Fitting a helical minibinder to a Nevskiales hydrolase domain

An arginine stands out in this site, a positive charge set among alanines, prolines and a methionine, with glutamates on either flank. It belongs to the target, a beta-lactamase hydrolase domain-containing protein from Nevskiales. All structures and binding outcomes here are computer predictions, and none has been measured.

Target: MLQSLELPNEMRVSDTMLSAGQPDGMQFRQAADAGVQHVINLRPLQEQGEDESSLVEELGMRYHHLPIAGPQDLNADTVRMLDGLLSEIGSAPTVFHCASGNRVGAMLALRAAWHQGMDSDAALALGRQSGLTKMEPLVREILDSTPPAA

Starting binder: MSEKDYEEALKELLLDSYEILMYGLSIMYIKLRRAKRKGKSTDKIYKNADKFVKKVKEKIIEKAKKYFGNATEKELEELLDRVVKEALQ

The binder has 89 residues and three helices. Helix 1 runs across the site and meets that arginine, target R103, while helix 3 lies alongside. Mutations always refer to the binder, and each trial is compared with the working design, the best so far.

Problem: What does Y18H/E19K/I30L do to helix 1?

Solution: The modelled interaction gets weaker, and no reliable pose emerges. Y18 lies against target E47, A69 and R103, E19 forms a salt bridge with R103, and I30 touches target P137, L138 and E141. Lysine could repel the arginine, but the three effects cannot be separated.

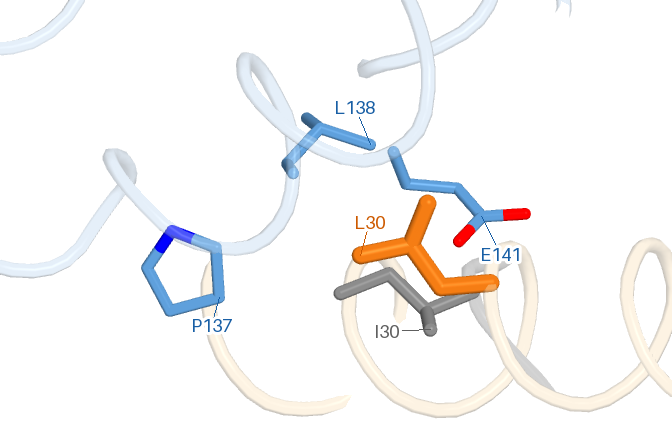
I30L overlaid on the earlier pose near target P137, L138 and E141, with the old side chain gray, the new one orange and target residues blue. Only one of the repeated predictions is pictured each time, with dashes for its possible hydrogen bonds; the text goes by what most predictions agree on, which may be fewer bonds.

Problem: How does Y18L fare alone?

Solution: It is a poorer predicted binder. Tyrosine provides a broad ring and a hydrogen bond to the backbone of target A69. Leucine offers neither, which may be why its placement is uncertain.

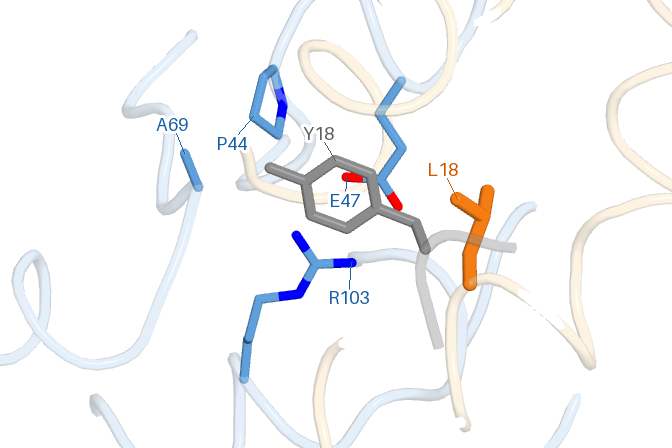
Y18L overlaid on the earlier pose near target E47, A69 and R103.

Problem: What happens with L79Y, on helix 3?

Solution: The design ranks far higher and becomes the working design. Leucine touches only target Q46, whereas tyrosine also reaches P44, plausibly because a flat ring covers more of this surface. Elsewhere, Y18 switches its backbone hydrogen bond from target A69 to Q46, binder L15 meets target Q22, and binder M22 meets target A69.

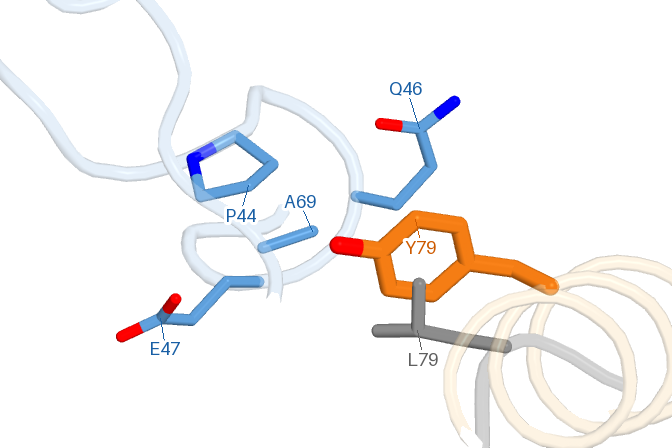
L79Y beside target P44, Q46, E47 and A69.

Problem: How does the center of helix 1 respond to M22Q?

Solution: The modelled interaction gets much weaker. Methionine nestles among target A69, G70, R103 and M135. Glutamine is similar in length but polar, and burying its amide here is probably costly. The model finds no dependable pose.

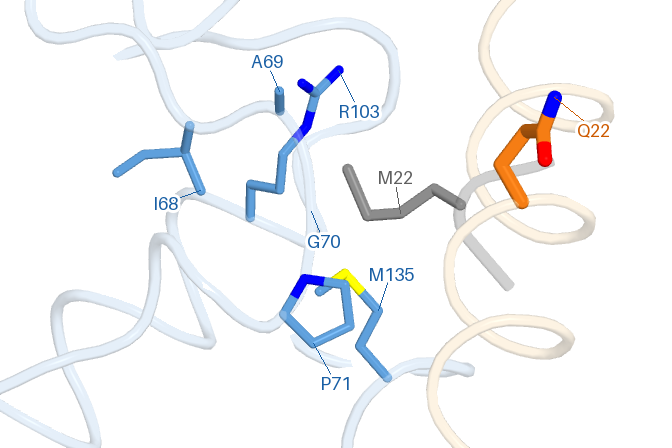
M22Q near target A69, G70, R103 and M135.

Problem: What comes of E19A/R33W/F68M?

Solution: This variant ranks far lower, with no settled pose. Alanine cannot reproduce E19's salt bridge to target R103 or its hydrogen bond to S100. R33's hydrogen bond to target S145 and F68's contact with target G49 are also at stake, so the cause remains open.

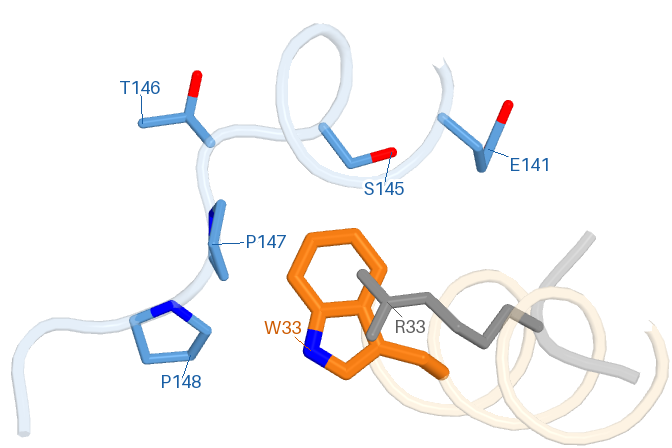
R33W near target E141, S145 and T146.

Problem: What is the effect of V83F on helix 3?

Solution: The result is a much poorer predicted binder. Valine rests against target A69, and a phenyl ring may be too bulky for that space, though the pose is too uncertain to confirm a clash.

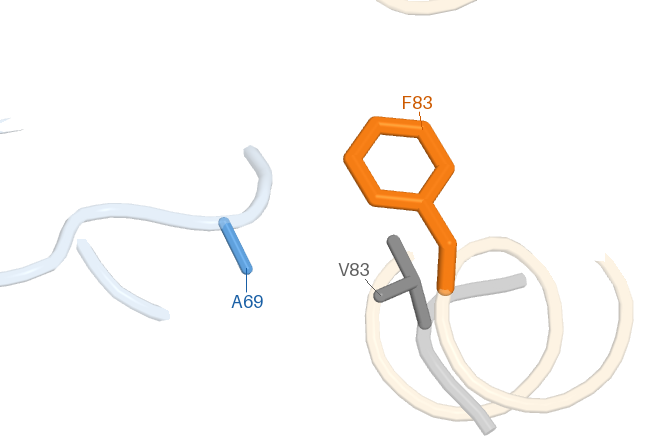
V83F beside target A69.

Problem: Where does Y23R/F68Y/L76D rank?

Solution: It ranks far lower and lacks a trustworthy pose. Y23 lies along target K134, where arginine would bring like charges together. F68 contacts target G49, and L76 only grazes target Q46. Repulsion is one possibility, but no mutation is isolated.

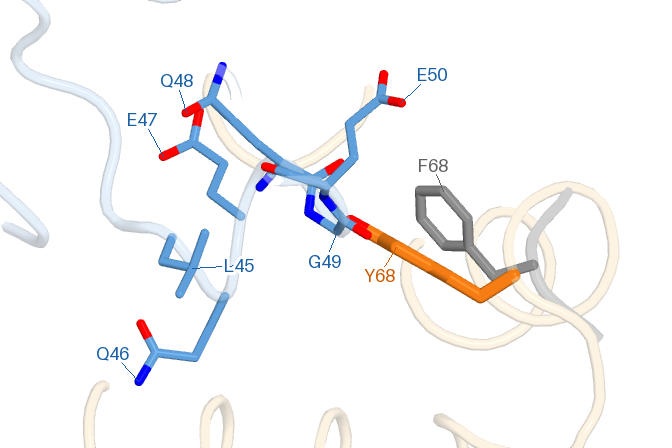
F68Y overlaid on the earlier pose near target Q48, G49 and E50.

Problem: What does M22I do?

Solution: The predicted binding is essentially unchanged, so the working design keeps methionine. Isoleucine loses target G70 but retains A69, R103 and M135. Set beside glutamine, this suggests that nonpolar character matters more here than exact shape.

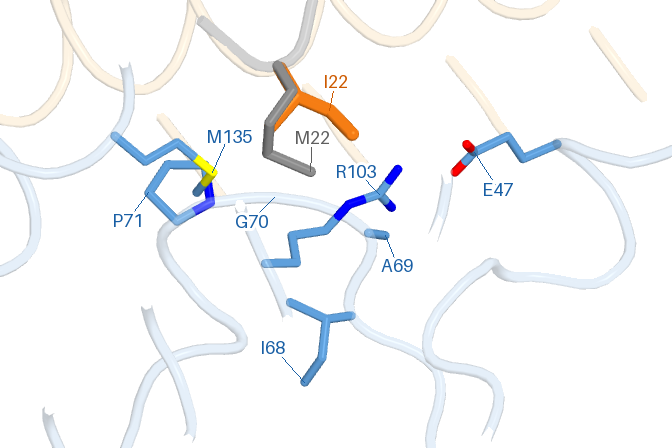
M22I near target A69, G70, R103 and M135.

Problem: How does Y29Q perform?

Solution: The modelled interaction becomes far weaker, leaving the pose in doubt. The tyrosine spans target P71, Q72 and L138. Aromatic rings sit well against proline and leucine, and glutamine probably cannot replace that surface.

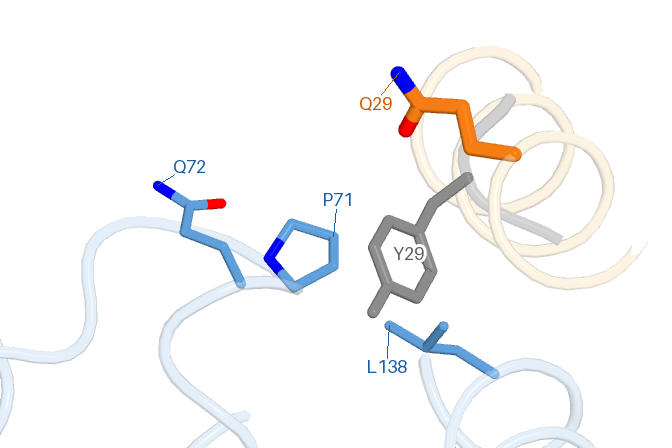
Y29Q near target P71, Q72 and L138.

Problem: What follows from S26R/Y67R/E86F?

Solution: It is a far poorer predicted binder, with no clear placement. Small S26 sits against target L138, Y67 brushes target E50, and E86 touches target Q72. Arginine could crowd L138, although either of the other mutations might be responsible.

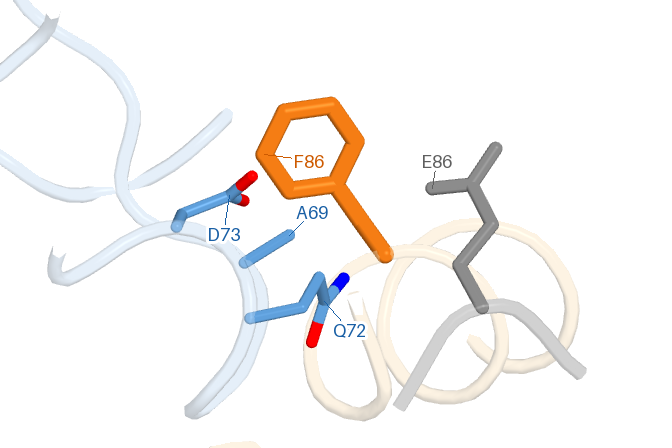
E86F overlaid on the earlier pose near target A69, Q72 and D73.

Problem: What does I30L do by itself?

Solution: The design ranks lower. Leucine still touches target P137 and E141 but loses L138. The two side chains are the same size, so isoleucine's branch near the backbone seems to fit this patch better.

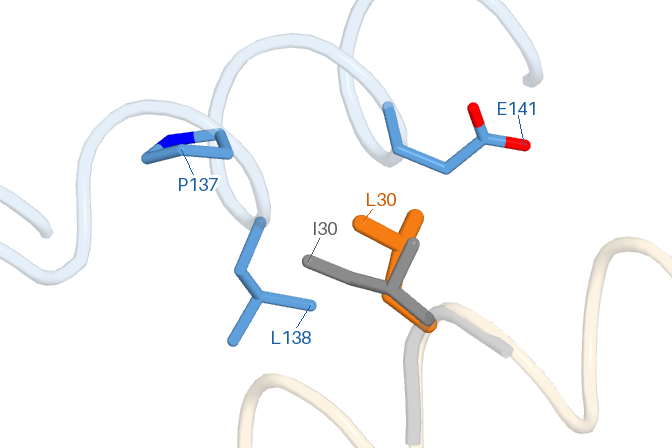
I30L near target P137, L138 and E141.

Problem: What happens with Y18K?

Solution: The modelled interaction gets much weaker, and no convincing pose remains. In the working design, Y18 rests on target E47 and hydrogen bonds to the backbone of Q46. Lysine might pair with the glutamate, yet like leucine it lacks the ring and hydroxyl that this position appears to need.

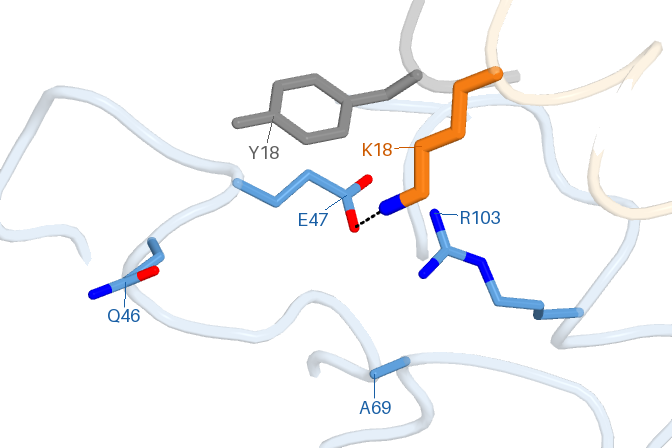
Y18K near target Q46, E47, A69 and R103.

Problem: How does S2E/K4I/M22I fare?

Solution: It is a better predicted binder and becomes the working design. Positions 2 and 4, in the opening loop, make no lasting target contact before or after. I22 keeps target R103 and M135 while giving up A69 and G70. M22I alone was neutral, so the loop mutations may contribute, but the contacts do not explain the gain.

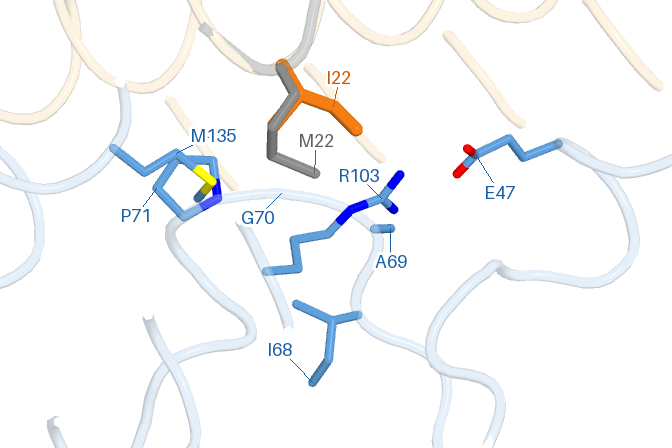
M22I near target A69, G70, R103 and M135.

Problem: What is the effect of K63N/A71L/L80R?

Solution: The variant ranks far lower, without a reliable pose. These binder residues, on helix 2, a loop and helix 3 respectively, have no consistent contact with the target. An effect on the binder's own fold is possible.

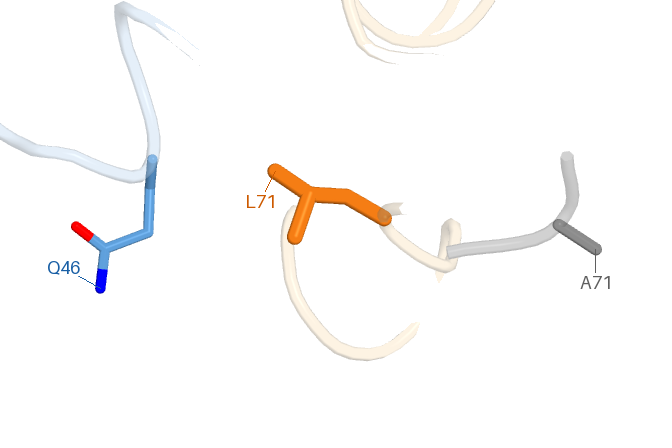
A71L overlaid on the earlier pose near target Q46.

Problem: What does Y79L, a return to the starting residue, do?

Solution: The modelled interaction gets far weaker and the pose becomes uncertain. In the working design, Y79 lies against target Q46. Leucine touched that residue in the starting design too, so the ring's broader surface probably makes the difference.

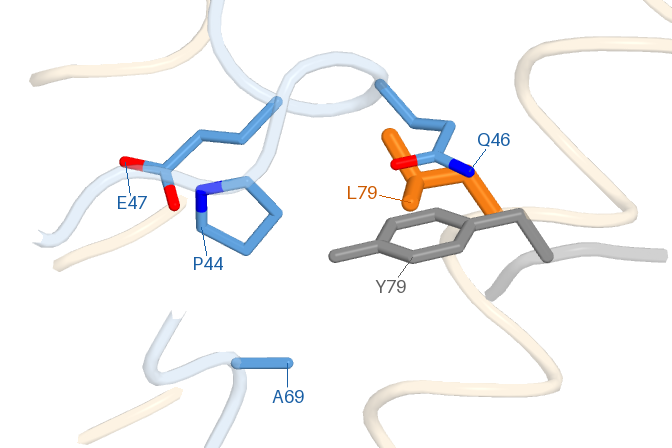
Y79L overlaid on the earlier pose near target P44 and Q46.

Problem: How does E12S/Y79L/L80R compare?

Solution: It is a much poorer predicted binder, with no firm placement. Neither E12 nor L80 regularly touches the target. Removing the ring from target Q46 could account for the drop, leaving the other two effects unknown.

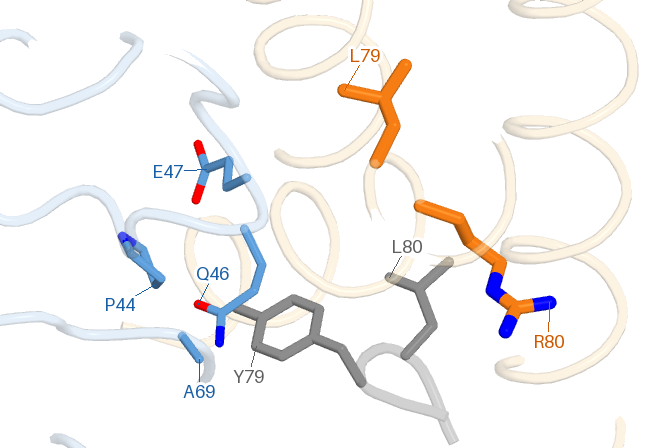
Y79L/L80R overlaid on the earlier pose near target P44 and Q46.

Problem: What comes of K31L/Y79L/E86H?

Solution: This design ranks far lower and has no dependable pose. K31 makes no stable target contact, while E86 touches target Q72. Since Y79L alone causes a large fall, little can be concluded about either.

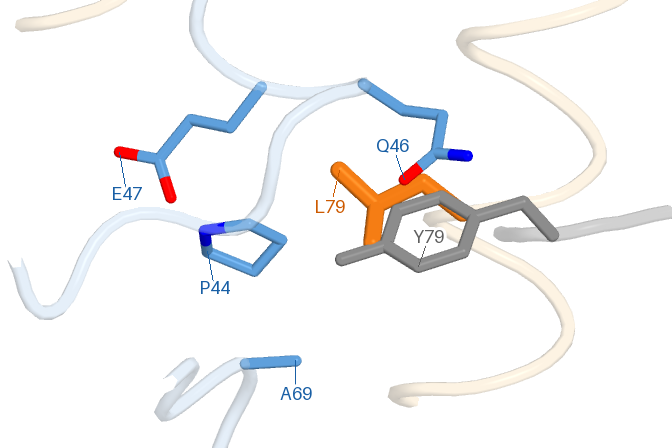
Y79L near target P44, Q46, E47 and A69.

Problem: What happens with I20D/Y46I/Y79L?

Solution: The modelled interaction is much weaker, and the pose is unresolved. Binder I20 and Y46 make no sustained contact with the target and may support the fold, but losing Y79's ring against target Q46 is explanation enough.

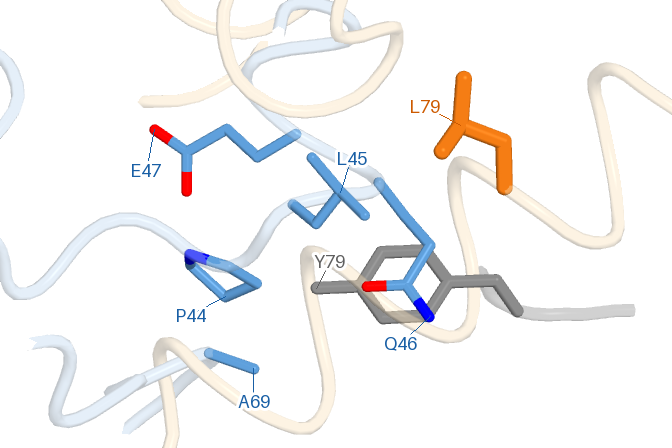
Y79L overlaid on the earlier pose near target P44, L45 and Q46.

Problem: What does L80R do alone?

Solution: It ranks far lower, with no credible pose. L80 has no steady target contact, so the interface offers no direct explanation. The leucine may hold helix 3 against the rest of the binder, where a charge would be disruptive. This could also account for the K63N/A71L/L80R result.

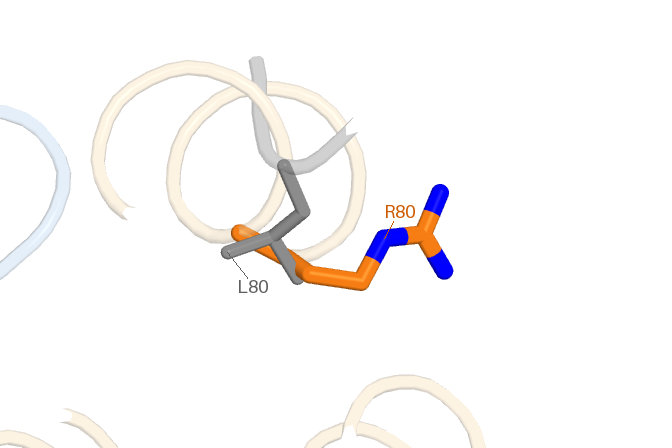
L80R overlaid on the earlier pose, with no target residue close enough to draw.

The best design overall carries S2E/K4I/M22I/L79Y. It is a far better predicted binder than the start, and its interface is modelled with confidence.

Final binder: MEEIDYEEALKELLLDSYEILIYGLSIMYIKLRRAKRKGKSTDKIYKNADKFVKKVKEKIIEKAKKYFGNATEKELEEYLDRVVKEALQ

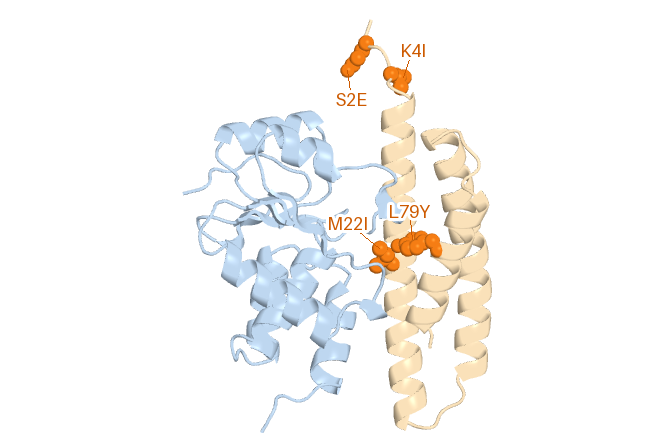
The final complex, with the target pale blue, the binder pale orange and the side chains that differ from the start as orange spheres.

The predictions favor tyrosine at three binder positions: 79 against target Q46, 18 beside target E47 and the Q46 backbone, and 29 over target P71 and L138. Between them, position 22 does best with a nonpolar side chain, methionine or isoleucine, against target R103 and M135. Isoleucine is preferred to leucine at 30, on target P137, L138 and E141, and compact valine suits 83, beside target A69.

Complementary charges accompany this packing: binder E19 pairs with target R103, K11 with target E50, and R34 and R37 with target E141. None is tested alone, so their individual value is less certain.

The predictions argue against replacing the three tyrosines with the nonaromatic residues tried, putting a polar amide at 22, adding a bulky ring at 83, or placing arginine at 80, even though that position lies outside the interface.